Designing a small protein to bind RimM

The target is RimM from Bacteroidota, a maturation factor that helps assemble the small subunit of the bacterial ribosome. The site of interest is a largely hydrophobic surface formed by strands, neighboring loops and a helix.

Target sequence: METIDKNSCQKIGYFQKPHGIKGALSLIFEPQYDLSLEREPTLFLELDGLLVPFFISPEGLRFRSAESAIVQLDWVDNEEQARKLSGVSVFLKEEDLVEPEEEFTVHHLVGFSVSDPQIGQIGTIERVEDYGGNLLFQIQCQGKEVLVPFNEELLIALDEDAKTMVLQCPEGIFDLE

Starting minibinder, 64 residues long: RRYRVPADAVEFQDPSAAERARGETLIAVLTPLSDDDLAQLAVRAEGGGEYFQARASREDLEPL

Backbone model:
Amino acid sequence: METIDKNSCQKIGYFQKPHGIKGALSLIFEPQYDLSLEREPTLFLELDGLLVPFFISPEGLRFRSAESAIVQLDWVDNEEQARKLSGVSVFLKEEDLVEPEEEFTVHHLVGFSVSDPQIGQIGTIERVEDYGGNLLFQIQCQGKEVLVPFNEELLIALDEDAKTMVLQCPEGIFDLE
Amino acid sequence: RRYRVPADAVEFQDPSAAERARGETLIAVLTPLSDDDLAQLAVRAEGGGEYFQARASREDLEPL
Repeated sequence: METIDKNSCQKIGYFQKPHGIKGALSLIFEPQYDLSLEREPTLFLELDGLLVPFFISPEGLRFRSAESAIVQLDWVDNEEQARKLSGVSVFLKEEDLVEPEEEFTVHHLVGFSVSDPQIGQIGTIERVEDYGGNLLFQIQCQGKEVLVPFNEELLIALDEDAKTMVLQCPEGIFDLE
Repeated sequence: RRYRVPADAVEFQDPSAAERARGETLIAVLTPLSDDDLAQLAVRAEGGGEYFQARASREDLEPL
């Protein structure tokens, strides 16, 4: 027997309230799922402990913000039906999730704390400069700025969640004081 | 509450599910979208499997 296993589905948001009189619903969702929703996948609604598939109608998805959209579902045709779905949790199958766009931009690294395995904590990246493919980190270190050239061979660790970076800094870079 | 319903007695939302279910007996659960006369159901094959949406007359549902 196979049912949709909740462990193979990811909750992405919930229906907040009806929108209009023809059965549309306001969907509140976590912003990281916007690309997944743009694919107009099957939505699984949690009803009495079961995940029940609902299909987005043709042209039935319209984003309102980074975290909200108006959704028209097949077989949800009036406000009374939509009202019965208010507060219902919405899931996607894991196979339908789209990875958030991974883009490496220099702005992403601003605010990261940088350390070196031998020196320890160095400071925080305040700017990243790109001189023809040569990246320089401007790091605020104890009240002064240090320019640290970046090469991916120098990168030891990067933690996006903690906003930390471990670099093997070039020898003597801090001796130029 | 669960029900039993013949696949011939329901209208599937997904036509491909209707073809796969032809001749089968389904296990059905009412969704909140049902009314007094029309059941709007989550259905699956009696031996298990994925749920699909379907509609049927309430009188065609056999309680389990």

In the starting model, the binder's Q13, Q40, Q53 and R55 gather around W75, a tryptophan in a target loop. The three glutamines also form hydrogen bonds with the target's backbone. Nearby, binder L33 lies against target F54 and the helix residues Q81, K84 and L85. Binder V29, T31, P32, A42 and Y51 cover the target's strand residues L47, L50 and V52, while binder E50 forms a salt bridge with target K93.

All structures here are computed, and each verdict on binding comes from a predicted score for the interface, not from a measurement. Every edit is made to the binder, and each design is built on and compared with the best so far, called the incumbent.

Design 1. The edits are Q13→E, Q40→M and A42→E. The loop residue Q13 touches target F55 and W75 and hydrogen-bonds to the backbone of target D74. On a binder strand, Q40 touches target W75 and bonds to its backbone, and A42 meets target V52. The design ranks far worse than the start, and its position on the target is uncertain. Placing two negative charges near hydrophobic groups may be costly, and methionine cannot replace glutamine's hydrogen bond, but no single edit can be blamed.

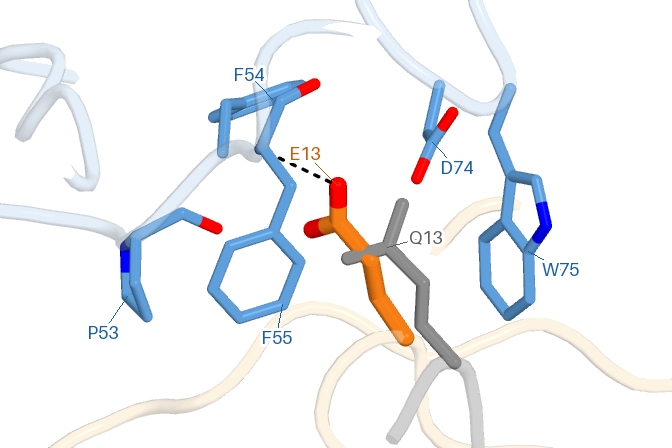
Q13→E, with the old side chain in gray, the new one in orange, and target P53, F54, F55, D74 and W75 in blue. In every panel, a dashed line is a polar contact in that particular model; the text counts only contacts that most of the models share.

Design 2. Q13→Y and Q40→I replace the same two glutamines beside target W75, while T31→S changes a loop residue that rests against target L47. Together they are predicted to impair binding severely, so the start remains the incumbent. No dependable model of the complex emerges. The loss of two amides that bond to the target's backbone is one possible cause, though the edits cannot be separated.

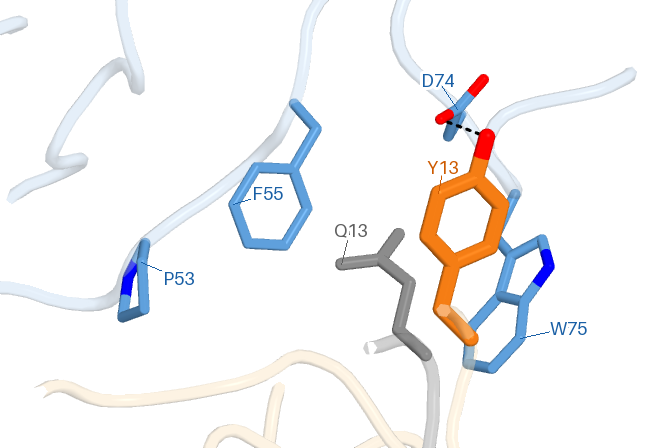
Q13→Y beside target P53, F55, D74 and W75.

Design 3. E11→Y changes a loop glutamate that only grazes target W75. The edit is predicted to be helpful, and this design becomes the incumbent. Y11 now lies against the tryptophan. In this setting, an aromatic ring probably offers the indole more surface than the glutamate does.

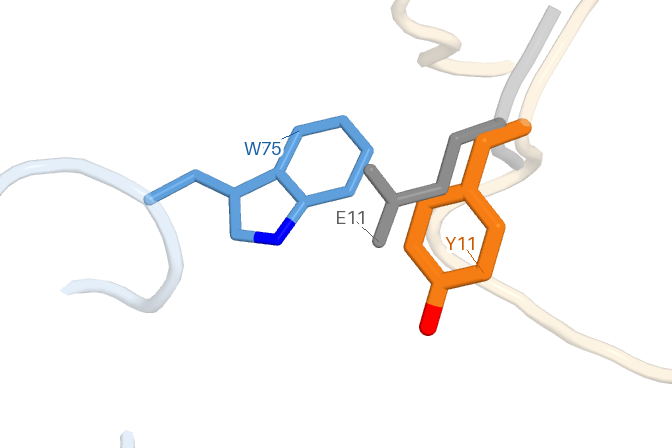
E11→Y next to target W75.

Design 4. Q53→R replaces a strand glutamine that, in the incumbent, touches target V52, F54 and W75 and hydrogen-bonds to the backbone of target P53. The result is far inferior by the score and is dropped. Arginine keeps the same hydrophobic neighbors but bonds to the backbone of target D74 instead. Binder Y11, Q13 and Q40 all lose their packing against W75, while binder F12 moves against target F55, D74 and W75. The longer side chain seems to disturb how this particular set of neighbors fits around the tryptophan.

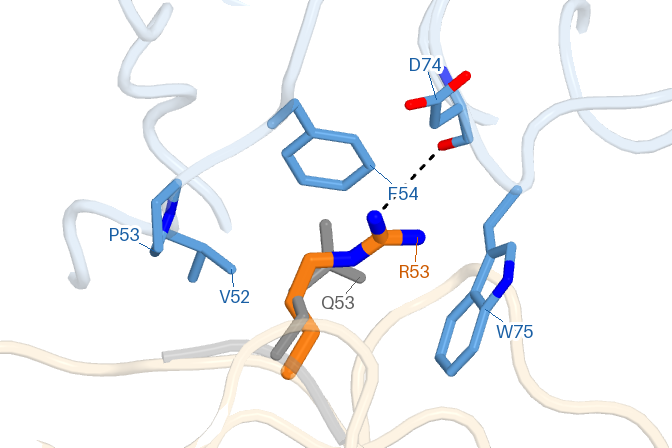
Q53→R among target V52, P53, F54, D74 and W75.

Design 5. Q53→L puts a nonpolar side chain in place of the same glutamine, which meets target V52, F54, W75 and the P53 backbone. Binding is predicted to weaken greatly, and Q53 stays. The binder cannot be placed reliably. Leucine might suit the greasy surroundings, but its side chain cannot hydrogen-bond, which may matter in this incumbent.

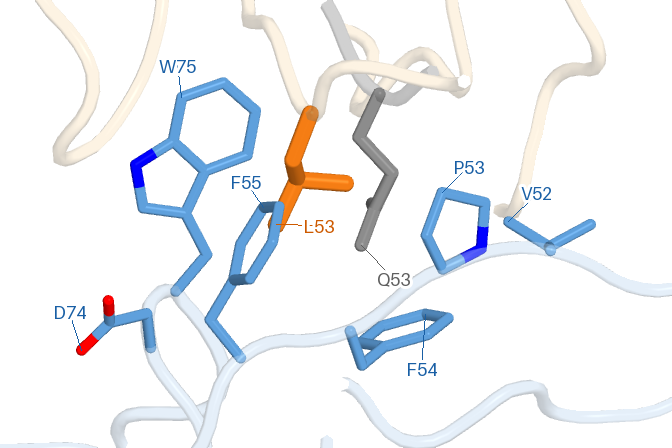
Q53→L with target V52, P53, F54, F55, D74 and W75.

Design 6. F52→L alters a strand residue that makes only light contact with target P53. This design ranks worse and is set aside. L52 touches P53 just as lightly, but binder F12 again moves against target F55, D74 and W75, and binder Y11 and Q13 lose their packing with W75. The effect may be indirect, with the phenylalanine helping to hold the binding face in shape.

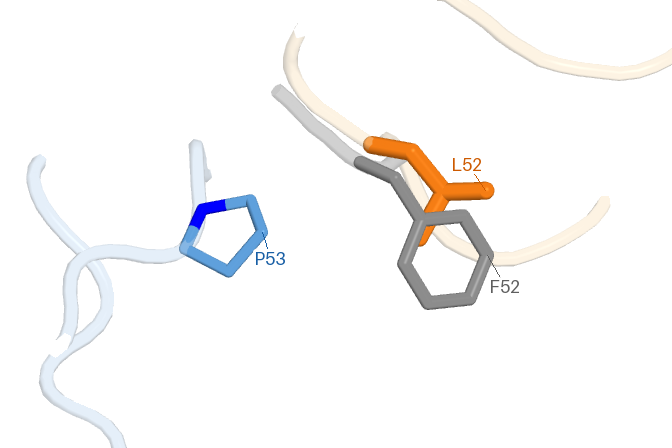
F52→L near target P53.

Design 7. Q40→H swaps a strand glutamine lying against target W75 for histidine. The edit is predicted to be harmless but brings no gain, so the incumbent stands. H40 also lies against W75, which suggests that one flat, polar group can substitute for the other here.

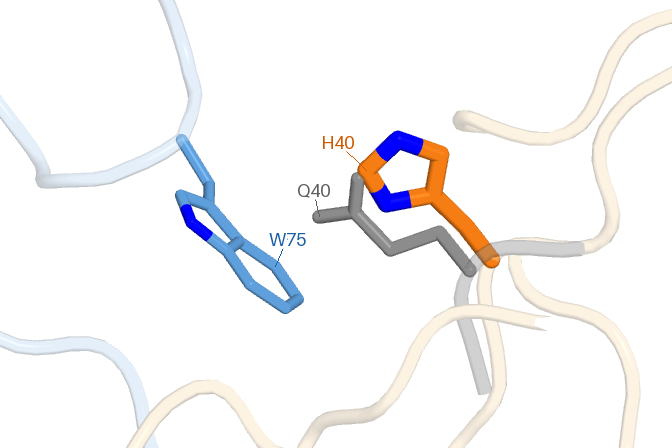
Q40→H alongside target W75.

Design 8. L33→A shortens the loop leucine that contacts target F54, Q81 and L85. It is predicted to be very harmful and is not kept. Alanine only brushes target W75 and Q81. Leucine probably fills the space between the target's strand and helix, burying nonpolar surface that a methyl group cannot reach.

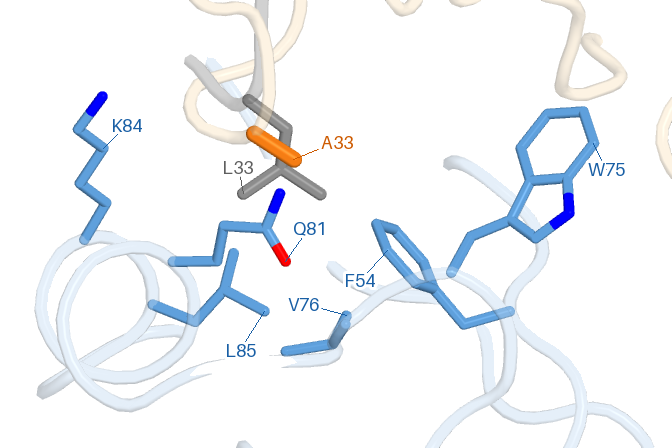
L33→A amid target F54, W75, V76, Q81, K84 and L85.

Design 9. Y11→W, F52→L and R55→Q come together. The loop residue Y11 and the strand residue R55 both contact target W75, and F52 skims target P53. By the score, the combination is far inferior to the incumbent, and it yields no trustworthy arrangement of the two proteins. F52→L is already unfavorable alone. Changing two of the tryptophan's partners may add to the cost, but their shares are unknown.

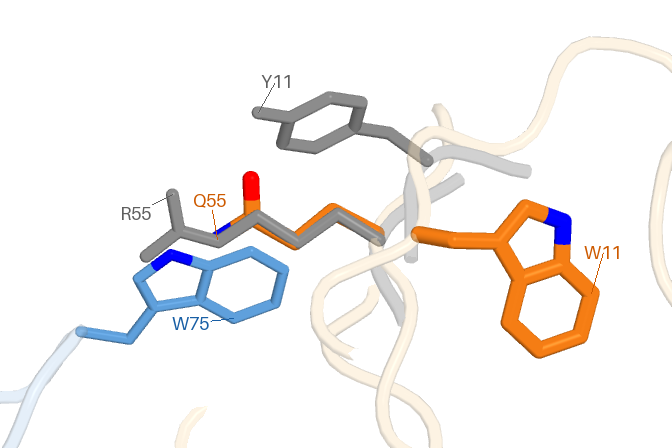
R55→Q and Y11→W around target W75.

Design 10. The edits are L33→M, R44→K and E50→K. L33 nestles against target F54, Q81 and L85, the strand residue R44 has no consistent target partner, and the loop residue E50 pairs with target K93. The design ranks far worse and is discarded, with its binding geometry unresolved. Lysine at position 50 would turn a charge attraction into a repulsion, and flexible methionine may fit less snugly than leucine, but neither idea is tested alone.

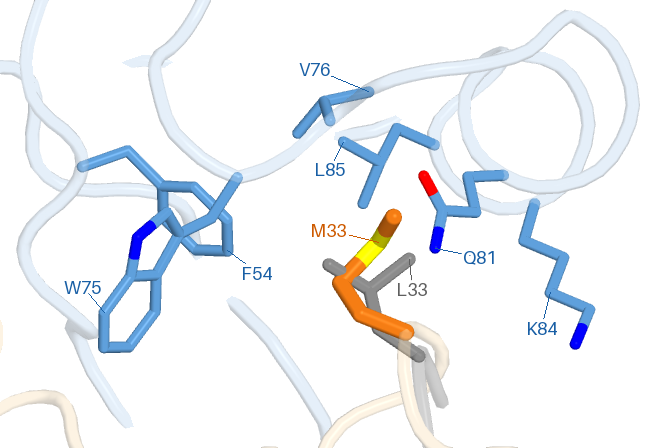
L33→M with target F54, W75, V76, Q81, K84 and L85.

Design 11. R44→L changes only that strand arginine, which makes no lasting contact with the target. The edit is predicted to impair binding greatly, so R44 is retained. The model no longer settles on a placement for the binder, and the contacts do not explain why. The arginine might support the binder's fold or supply a useful charge near an acidic target.

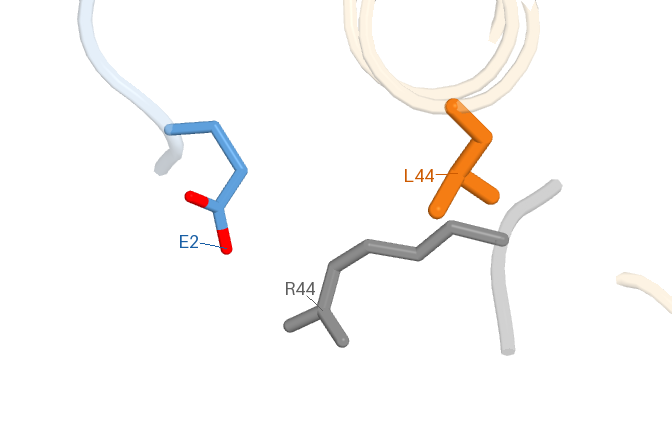
R44→L near target E2, with the variant laid onto the earlier design's pose.

Design 12. This design combines R2→H, Q13→N and R55→Q. R2 sits in a loop without a regular target contact, Q13 touches target F55 and W75, and R55 also touches W75. The set is predicted to weaken binding sharply, and the incumbent holds. The modelled complex is too uncertain to show new contacts. Shorter side chains at 13 and 55 may fail to reach the aromatic patch, although a role for R2→H cannot be excluded.

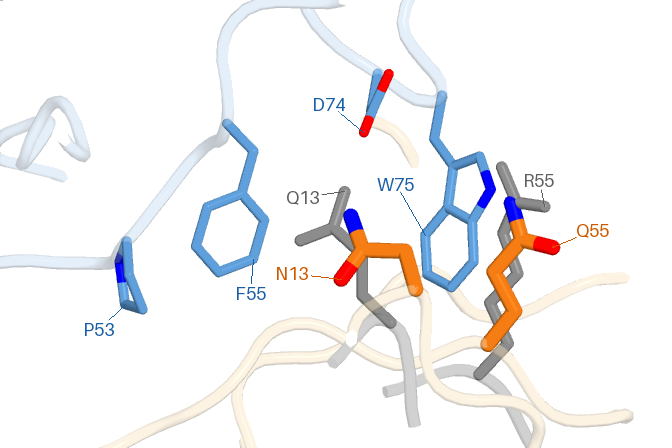
Q13→N and R55→Q beside target P53, F55, D74 and W75.

Design 13. The edits are Y11→E, A21→F and Q53→R. Y11 rests on target W75, and the helix residue A21 has no stable target contact. Q53 meets target V52, F54 and W75 and bonds to the P53 backbone. The design is superior by the score, and all three edits pass into the new incumbent. The restored E11 lies against W75, while R53 keeps the glutamine's packing partners and bonds to the backbone of target D74. Binder Q13 gains contact with target F54 and hydrogen bonds to the backbone of target P53 and F55. Binder Q40 loses its packing with W75, and F21 does not engage the target. The likely benefit is that Q13 takes over the P53 bond that position 53 gives up. Since Q53→R alone fares badly in design 4, the difference lies with Y11→E, A21→F or both.

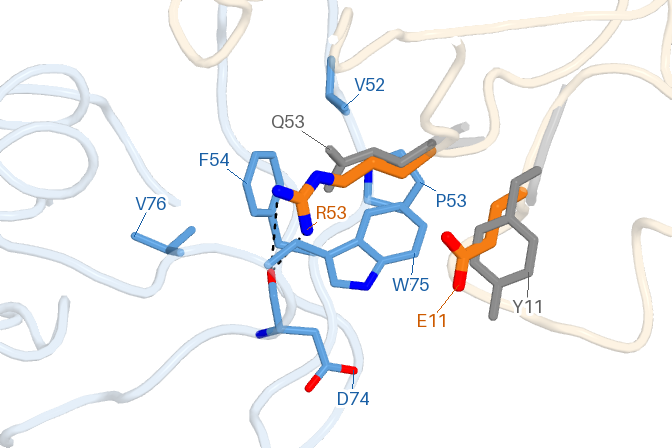
Q53→R and Y11→E among target V52, P53, F54, D74, W75 and V76.

Design 14. R53→Y replaces the arginine that touches target V52, F54 and W75 and bonds to the D74 backbone. The design ranks far worse, so R53 stays. Tyrosine preserves the packing but not the hydrogen bond, and binder Q40 also loses the bond it makes to the backbone of target W75 in the incumbent. Losing both polar links at once may account for the drop.

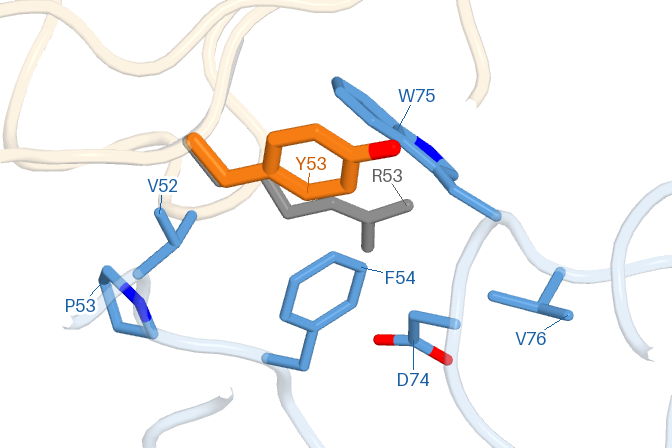
R53→Y with target V52, P53, F54, D74, W75 and V76.

Design 15. Q40→H returns, now replacing a glutamine whose contact is that hydrogen bond to the backbone of target W75. It is predicted to improve binding, and the design becomes the incumbent. H40 makes only glancing contact with target W75 and Q81, so the contacts offer no clear reason. As the same edit is neutral in design 7, its value appears to depend on the rest of the binder.

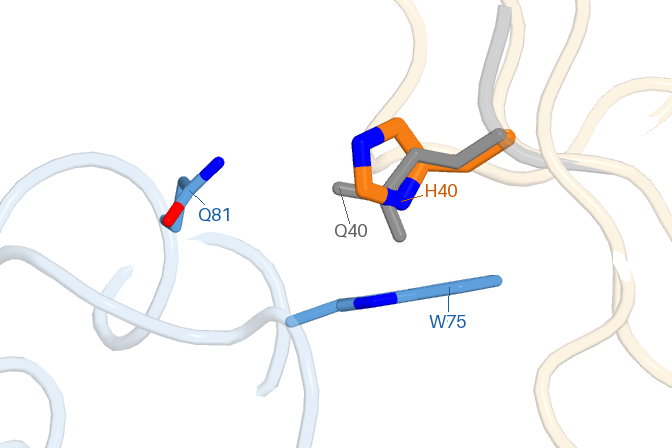
Q40→H near target W75 and Q81.

Design 16. R53→Y is made again, this time with H40 present. Here the arginine touches target F54 and W75 and bonds to the D74 backbone. The design ranks about the same, leaving the incumbent in place. Y53 keeps the packing and gives up the bond. Unlike in design 14, there is no Q40 hydrogen bond to lose as well, which may be why tyrosine is tolerated.

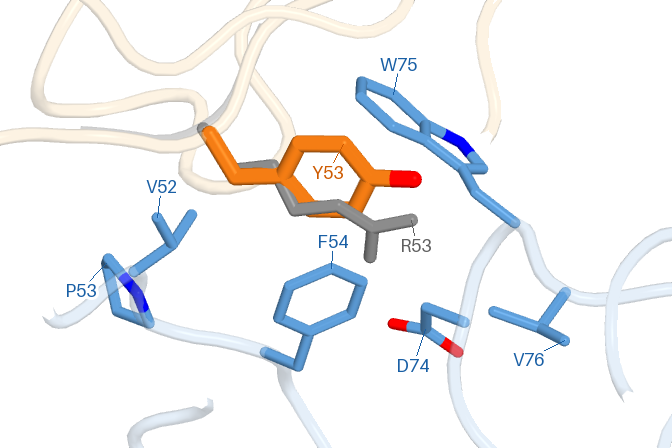
R53→Y beside target V52, P53, F54, D74, W75 and V76.

The best overall is design 15, which ranks far better than the start and has a confidently predicted interface. It carries A21→F, Q40→H and Q53→R, with position 11 back at its original glutamate.

Final sequence: RRYRVPADAVEFQDPSAAERFRGETLIAVLTPLSDDDLAHLAVRAEGGGEYFRARASREDLEPL

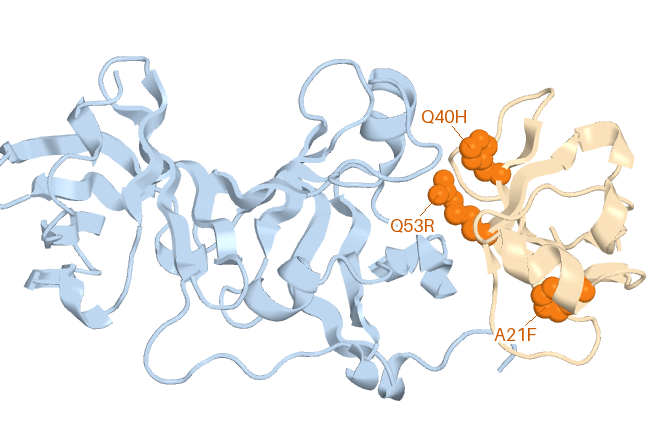
The final complex, with the target in pale blue, the binder in pale orange, and side chains that differ from the start as orange spheres.

The predictions favor a binder that covers the target's aromatic residues F54, F55 and W75 while hydrogen-bonding to the backbone around them. In the best design, binder Q13 and R53 do both jobs, with binder E11 and R55 adding contact to W75 and binder D14 to F55. Long polar side chains suit this surface because their carbon stems can lie against rings while their tips find polar partners. Binder positions 11, 40 and 53 are best chosen together: tyrosine at 11 helps alongside Q53, arginine at 53 succeeds with E11 and F21, and histidine at 40 then improves the ranking and makes tyrosine at 53 acceptable.

Beyond that patch, the predictions favor a bulky aliphatic side chain at binder position 33, where leucine meets target F54 and the helix. The best design also keeps its mostly nonpolar cover over target L47, L50 and V52, and an acid at binder position 50 facing target K93. Single edits argue against alanine at binder position 33 and leucine at 44, 52 or 53, even though 44 and 52 have little contact with the target. Replacing binder Q13, shortening R55, putting a charge at 42 and reversing the charge at 50 also look risky, although that evidence comes only from combined edits.